The starting design is a 91-residue minibinder against the anti-CBASS protein Acb1 from an unclassified Caudoviricetes phage.

Target sequence: MFEPIYIQRPVTYAASLMLAQYAMNVGIKNIVYDMHVTLAYSRDPVDWDHNAFQMDPTQLTISGGSRSLNKFDGGAVVLEVESRALSDRWAQFVMAGASWDYPDYRPHITLGYDETFNPEGVKPLTAEIPFDAEIRQWLEVDYQPDTGAA

Starting binder: MKLLEILEKLMDLKKNPDDFGEEVFDDDFLETLIEAEKKAEETGDPYAQEAAALMVQYAKQLLNGDFNENYIKFIKWVMKKLIDYLERKRR

This is the structural model for those sequences.
């Protein structure tokens, strides 16, 4: 199948409780139900049968790296994370033909949508974050990624 | 009554945002959440146990302290998430 593609890792249910409690405690409103990290969104068609586009069925936990809380356009409050595993995986998709709207990968978890929230001076969550298996989906026609232009 | 049935009954009471008054978060509501926590323990599922315990914790704080809209929203968030989890696990 040669089609656009969306690839994510949802957080585990346990991690979603931790992240939602963090978001509530720091005052983020409209907390997201389906927290995840995006690994690929390709507007260019890709070969879904290519080895790179076979989903990793294993859990991935990020235990370190820098963390920052930020607000992107549209009031998206995000926890930016750093992980070699996530970045290497993104690069594999790009090398296999996936497009990406920007030159760099900035992995993040959207915690909520809150135009009034100010992330400045708020300590980011530094606990380990386990993610479930990779999920491959159809890319929505009107998909717009969260962006750091704010 | 199974955990999911208790939660769905509680969520029906919470569908309307105007139901966030102190009347809704009374001793009966807390007692029903404590029953849900007991049922969650019987499942042996640590996610269900943690989710139910969090709801009880914040419901107790609402009853013992000043009204806090963020705690109400969090309890609702956890309850919806737990219902989704239990429905997917049943499949």
């Amino acid at each position: 199948m040669f089609e656009p593609i969306y690839i994510q890792r949802p957080v585990t249910y346990a991690a979603s409780l931790m992240l939602a409690q963090y978001a509530m405690n720091v005052g983020i409103k409209n907390i997201v139900y389906d927290m995840h990290v995006t690994l690929a969104y390709s507007r260019d068609p890709v070969d879904w049968d290519h080895n790179a586009f076979q989903m990793d069925p294993t859990q991935l936990t990020i235990s370190g790296g820098s963390r920052s809380l930020n607000k992107f356009d549209g009031g998206a409050v995000v926890l930016e994370v750093e992980s070699r595993a996530l970045s290497d995986r993104w690069a594999q998709f790009v090398m296999a033909g996936a497009s990406w709207d920007y030159p760099d990968y900035r992995p993040h978890i959207t915690l909520g949508y809150d135009e009034t929230f100010n992330p400045e001076g708020v300590k980011p969550l530094t606990a380990e974050i386990p993610f479930d298996a990779e999920i491959r989906q159809w890319l929505e026609v009107d998909y717009q990624p969260d962006t750091g232009a704010a | 009554m199974k955990l999911l049935e208790i939660l769905e009954k509680l969520m029906d009471l919470k569908k309307n945002p105007d139901d966030f008054g102190e009347e809704v978060f009374d001793d009966d509501f807390l007692e029903t959440l404590i029953e849900a926590e007991k049922k969650a323990e019987e499942t042996g599922d640590p996610y269900a146990q943690e989710a139910a315990a969090l709801m009880v914790q914040y419901a107790k704080q609402l009853l013992n302290g000043d009204f806090n809209e963020n705690y109400i929203k969090f309890i609702k968030w956890v309850m919806k998430k737990l219902i989704d989890y239990l429905e997917r696990k049943r499949r």

Binder helices 3 and 4 lie against a target helix and the loop after it. Binder Y47, E50, A51, L54 and V78 surround target L17, while Y58, Y71 and F74 cover target M24. Binder W77 spans the target's helix and loop, and K81 forms a salt bridge with target D34. All structures and binding effects here are computed, not measured.

## Mutant 1: L54A+D84A

The predicted effect of L54A+D84A on affinity is strongly detrimental. Binder L54 packs against target L17, whereas alanine only grazes target Q21. Removing the binder's D84 carboxylate also removes its hydrogen bond to target Y13. Either loss could be responsible, so the start remains the running best.

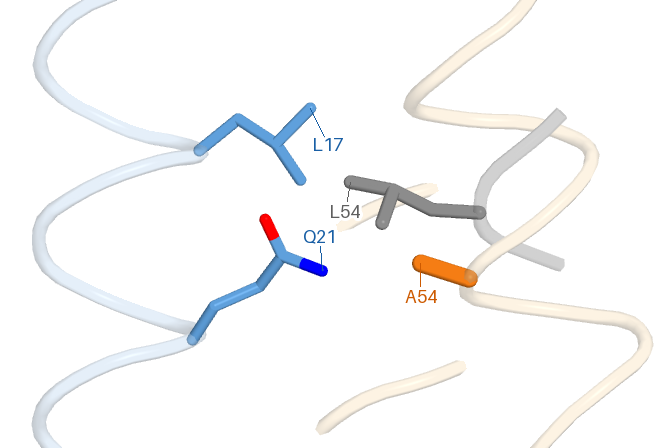
L54A near target L17 and Q21, with the old side chain gray, the new one orange and target residues blue. These views use one predicted model apiece and draw its polar contacts as dashes; the text goes by what most predictions agree on, which may be fewer bonds.

## Mutant 2: Y85H+R88F

With Y85H+R88F in place, predicted binding falls. Binder Y85 rests against target Y13 and R88 brushes it, but neither replacement keeps a steady contact. The pose shifts, and binder Y47 leaves target A14 and L17. Poorer coverage of target Y13 may contribute.

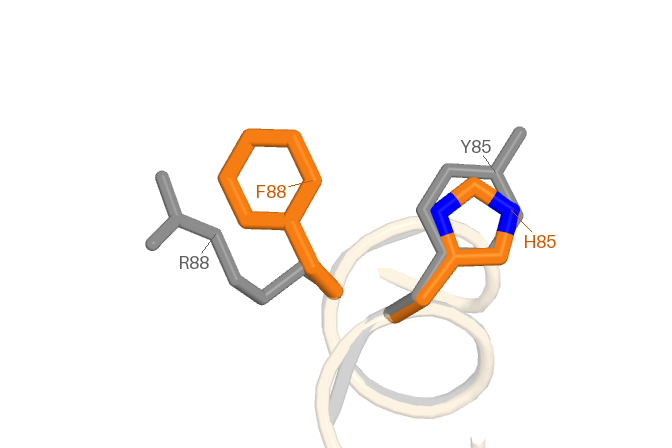
Y85H+R88F, with the old binder laid onto the new pose and no target residue close enough to draw.

## Mutant 3: N70L

For N70L, the model expects binding to rise. The binder's asparagine only skims target M24, while leucine packs against G27 and K29 in the target loop. A nonpolar side chain probably suits the exposed glycine backbone and the carbon stretch of lysine. Binder D84 also switches its hydrogen bond from target Y13 to Y33. This becomes the running best.

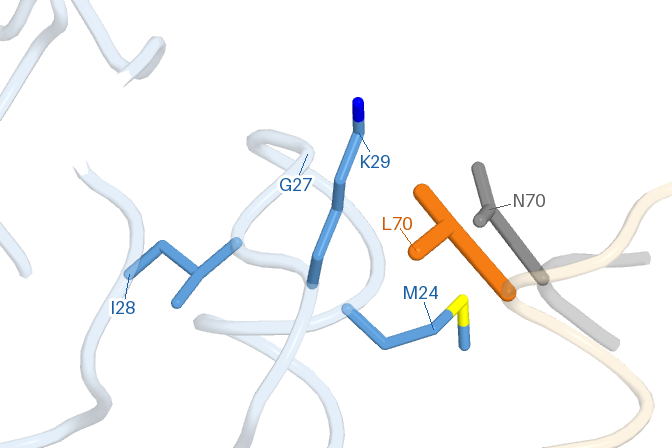
N70L beside target M24, G27, I28 and K29.

## Mutant 4: L54H+R88K

The binder is changed by L54H+R88K, and the prediction is a severe impairment of binding. Binder H54 packs against target L17, and K88 gains a salt bridge with target D34. However, the pose moves, pulling binder Y47 and E50 off target L17 and binder Y58 off target M24. The new contacts apparently cannot make up for that rearrangement.

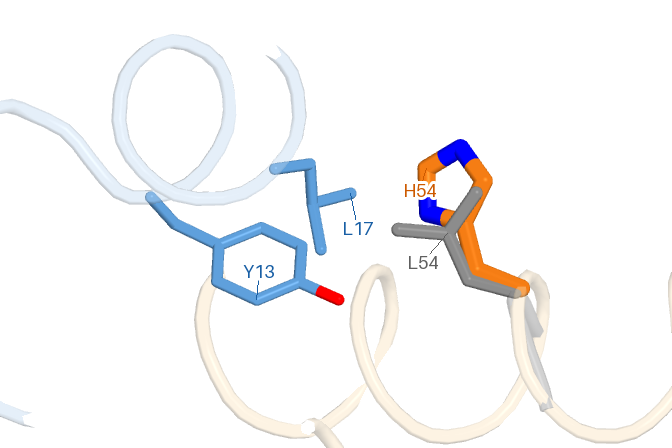
L54H near target Y13 and L17, with the old binder laid onto the new pose.

## Mutant 5: Y47N+K80M

The Y47N+K80M variant is predicted to bind more tightly than the running best. Binder Y47 covers target Y13, A14 and L17, while the smaller asparagine keeps only Y13. Binder M80 retains the lysine's packing and backbone hydrogen bond with target Y33, without the charge. Elsewhere, binder A51 reaches target Y13 and binder Y58 packs against target Q21.

The helices may seat more closely, though neither mutation can be credited alone. Both join N70L in the running best.

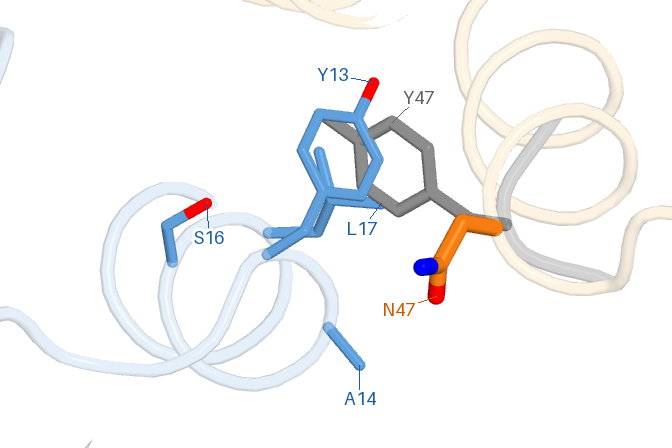
Y47N beside target Y13, A14, S16 and L17.

## Mutant 6: Y58F

With Y58F, predicted binding comes out much weaker than for the running best. Binder Y58 hydrogen bonds to target Q21 and packs against Q21 and M24. Phenylalanine lacks only the hydroxyl, yet the model can no longer place the binder reliably. The hydroxyl may help settle the pose with these particular neighbors.

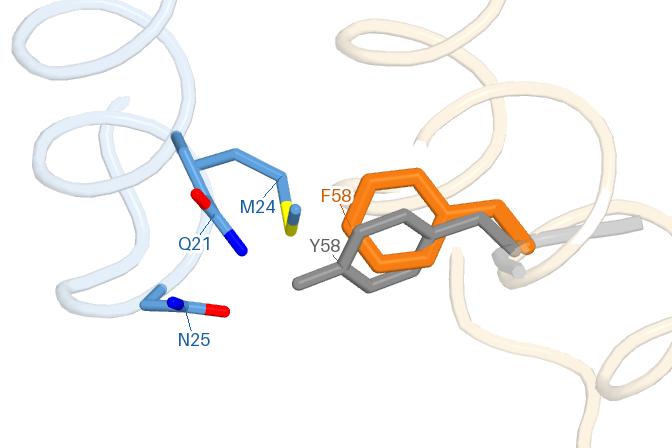
Y58F near target Q21, M24 and N25, with the variant laid onto the earlier pose.

## Mutant 7: L54F+W77I

The computed effect of L54F+W77I on affinity is heavily detrimental. Binder F54 keeps target L17 and adds Q21. Binder W77 packs against target S16, L17, A20, I31 and Y33 and hydrogen bonds to the V32 backbone, whereas isoleucine reaches only I31. The salt bridge to target D34 also breaks. Losing the broad indole is a plausible cause, but L54F may share the blame.

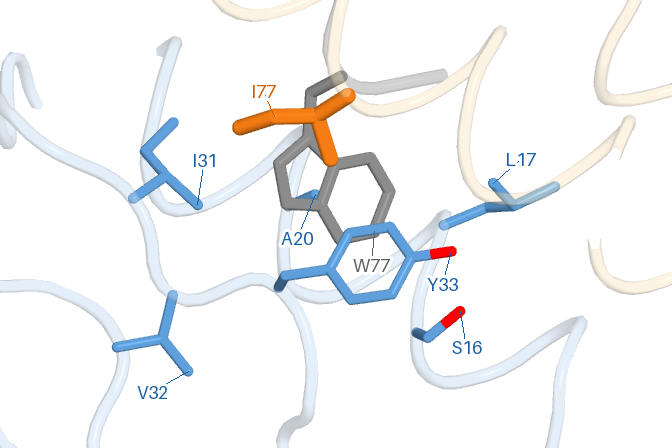
W77I among target S16, L17, A20, I31, V32 and Y33.

## Mutant 8: N16S

With N16S in place, predicted binding stays level. This binder loop position has no lasting target contact as either asparagine or serine, so a small polar swap probably goes unnoticed. The running best keeps asparagine.

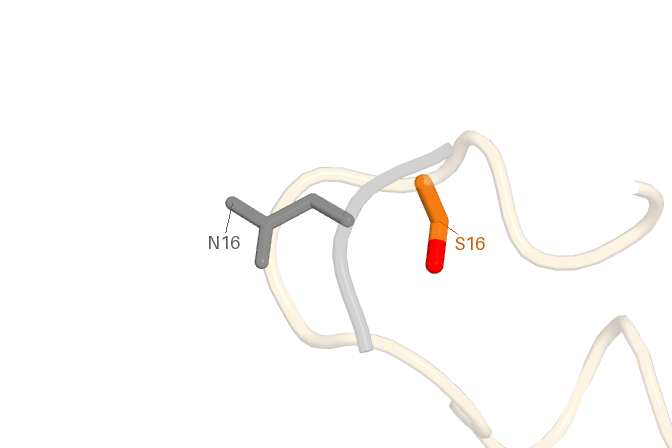
N16S, with the old binder laid onto the new pose and no target residue near enough to show.

## Mutant 9: Y58Q

For Y58Q, the model expects binding to fall sharply. Glutamine can hydrogen bond, but it is shorter than tyrosine and has no ring to lay against target Q21 and M24. No dependable pose emerges, so a polar group alone seems unable to replace binder Y58 in this setting.

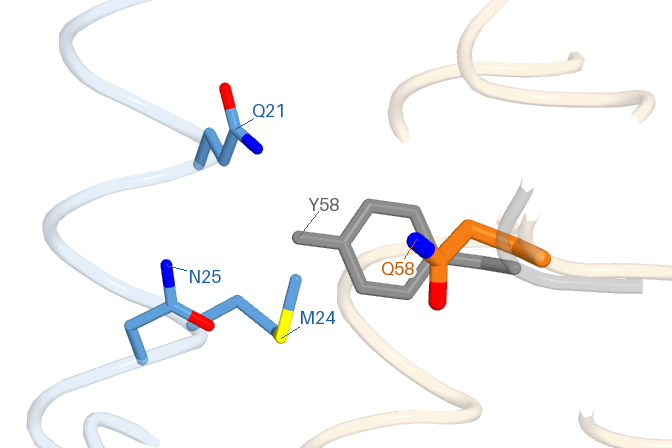
Y58Q near target Q21, M24 and N25, with the variant laid onto the earlier pose.

## Mutant 10: L70W

Changing the binder by L70W brings a large predicted impairment. Tryptophan gives up the leucine's contacts with target G27 and K29 and lies against Q21 and M24, which other binder residues already cover. Binder D84 also loses its hydrogen bond to target Y33. The loop seems to favor a medium-sized hydrophobic residue over a bulky ring.

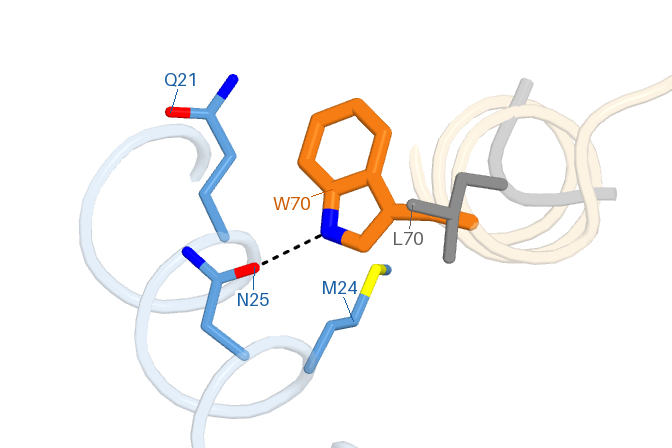
L70W near target Q21, M24 and N25, with the old binder laid onto the new pose.

## Mutant 11: L82A

The L82A variant is predicted to bind far less tightly than the running best. Binder L82 hydrogen bonds to target Y13 through its backbone, while A82 makes only glancing contact. Farther away, binder Y58 loses target Q21 and M24. Since alanine has the same backbone, the leucine side chain probably helps hold the binder's helices in position.

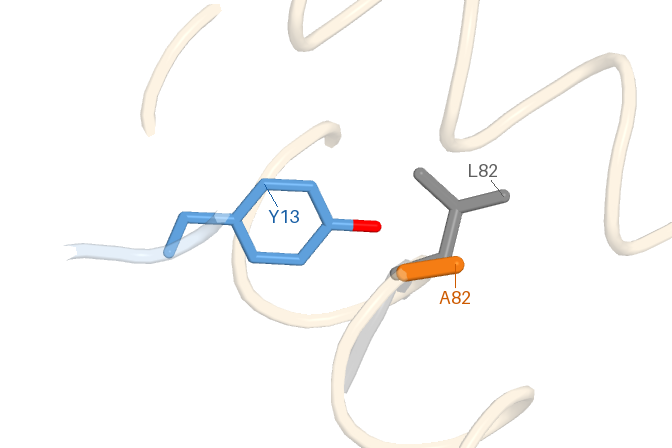
L82A beside target Y13.

## Mutant 12: M79L

With M79L, computed binding comes out about equal to the running best. Neither side chain touches the target consistently, and the binder presumably accommodates one similarly sized hydrophobic residue as well as the other. Methionine stays.

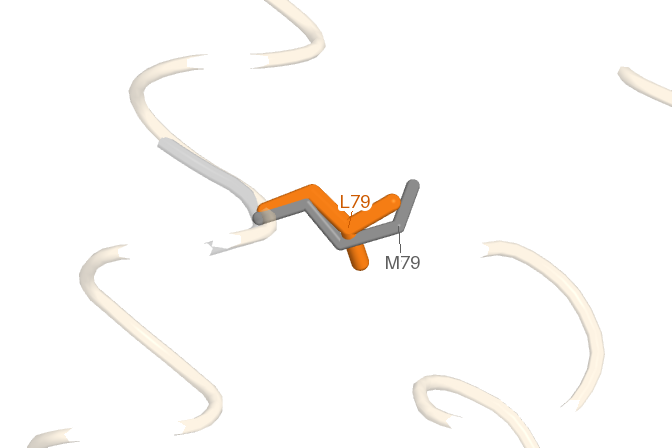
M79L, with no target residue close enough to draw.

## Mutant 13: F74Y

No real effect on affinity is expected from F74Y. The binder's ring still packs against target A20, Q21 and M24, and the added hydroxyl hydrogen bonds to the target L17 backbone. That gain may be offset by the cost of burying a polar group, or by binder Y58 losing its packing against target Q21. Phenylalanine stays.

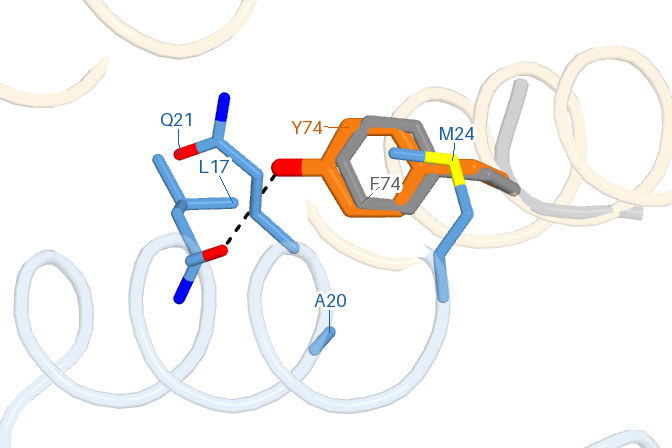
F74Y among target L17, A20, Q21 and M24.

## Mutant 14: Y85M

With Y85M in place, predicted binding falls steeply. Methionine still packs against target Y13, but binder Y58 loses target Q21 and binder V78 loses target L17. The large, rigid tyrosine ring may set the angle of helix 4 in a way that a flexible chain cannot.

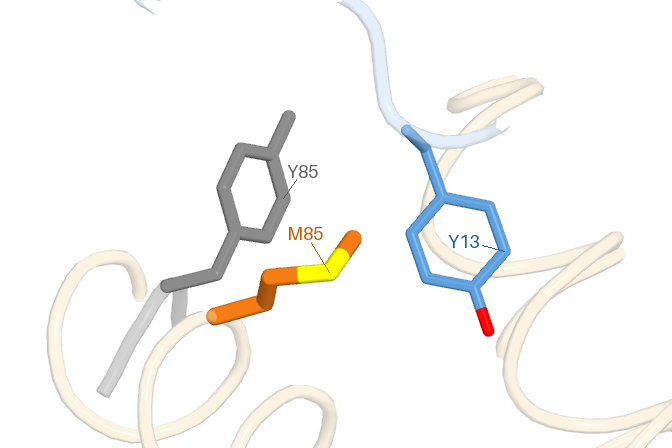
Y85M beside target Y13, with the old binder laid onto the new pose.

## Mutant 15: F25Y+L54F

For F25Y+L54F, the model expects a large drop in binding. Binder F25 is a loop residue with no stable target contact, while L54 sits against target L17. The variant's placement is too uncertain to read new contacts. Crowding at binder position 54 is possible, but so is an internal disturbance from F25Y.

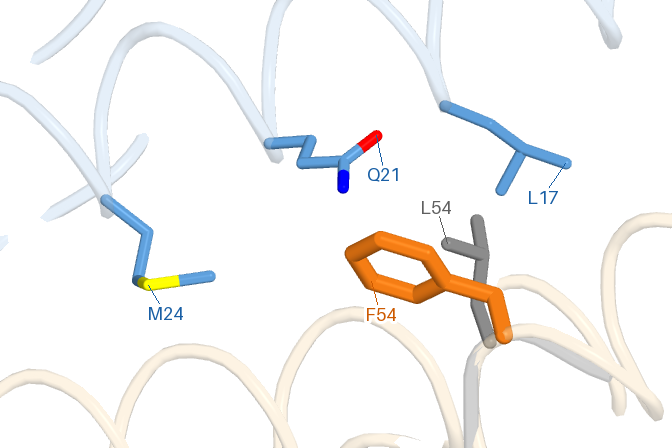
L54F near target L17, Q21 and M24, with the variant laid onto the earlier pose.

## Mutant 16: K81V

The binder is changed by K81V, and predicted binding is impaired. Valine packs against target Y13 and Y33 but loses the lysine's salt bridge to D34 and hydrogen bonds with Y33. Binder M80 and D84 lose their hydrogen bonds to target Y33 too. A long, positively charged side chain appears to secure this polar network.

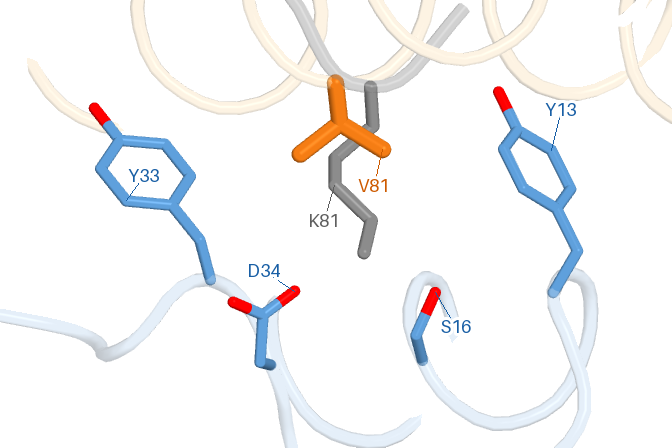
K81V among target Y13, S16, Y33 and D34.

## Mutant 17: Y58Q+Y71K

The Y58Q+Y71K variant is predicted to bind about as tightly as the running best. Both new binder residues pack against target M24, as the tyrosines do, although position 58 no longer hydrogen bonds to target Q21.

Y58Q alone is strongly detrimental in the model, so Y71K compensates, for reasons the contacts don't reveal. That hydrogen bond is therefore dispensable in some surroundings. With no net gain, both tyrosines stay.

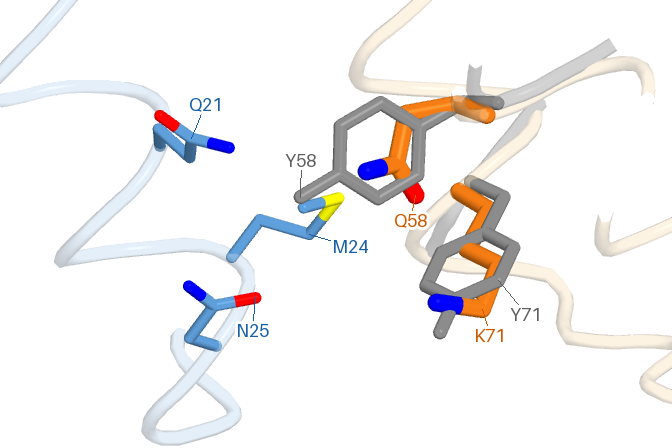
Y58Q+Y71K near target Q21, M24 and N25.

## Mutant 18: E50F

With E50F, predicted binding comes out about equal to the running best. Phenylalanine keeps the glutamate's packing against target L17 and adds A14. The extra contact may be too peripheral to matter, and the binder keeps glutamate.

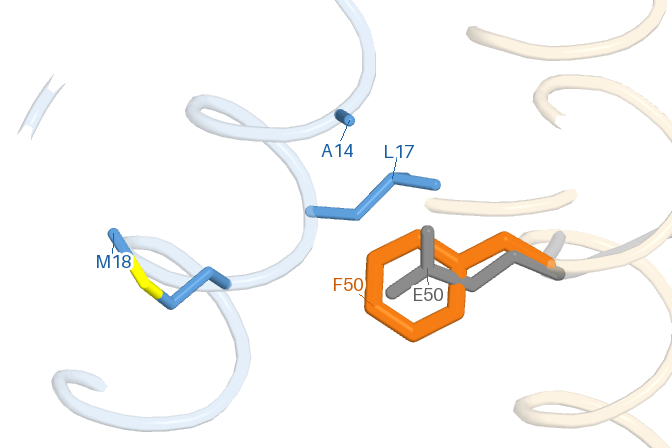
E50F beside target A14, L17 and M18.

## What the predictions favor

The best design overall is mutant 5, carrying Y47N+N70L+K80M. It is predicted to bind far better than the start, with a confidently modelled interface.

Final binder: MKLLEILEKLMDLKKNPDDFGEEVFDDDFLETLIEAEKKAEETGDPNAQEAAALMVQYAKQLLNGDFNELYIKFIKWVMMKLIDYLERKRR

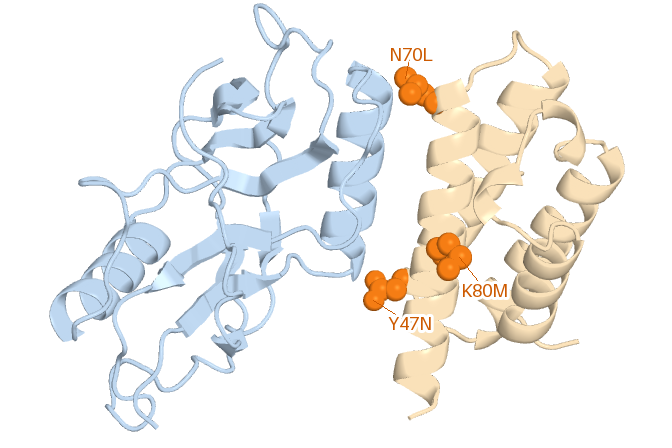
The final complex, with the target pale blue, the binder pale orange and side chains that differ from the start as orange spheres.

The predictions favor a hydrophobic center over target L17, A20 and M24, built from binder L54, W77, V78 and phenylalanine or tyrosine at 74. Every mutant replacing L54 or W77 fares much worse, though each carries a second mutation. Binder Y58 suits target Q21 and M24, and its only tolerated replacement is glutamine paired with Y71K.

Along the target loop, the model prefers leucine at binder position 70 against G27 and K29, and lysine at 81 for Y33 and D34. Near target Y13, it favors binder Y85 and L82, with N47 and M80 supported only as a pair.

Avoid tryptophan at binder position 70, shrinking L82, or replacing Y58, K81 or Y85 in isolation. Be wary, too, of equating added contacts with improvement, since the extra hydrogen bond of F74Y and the extra packing of E50F bring no predicted gain.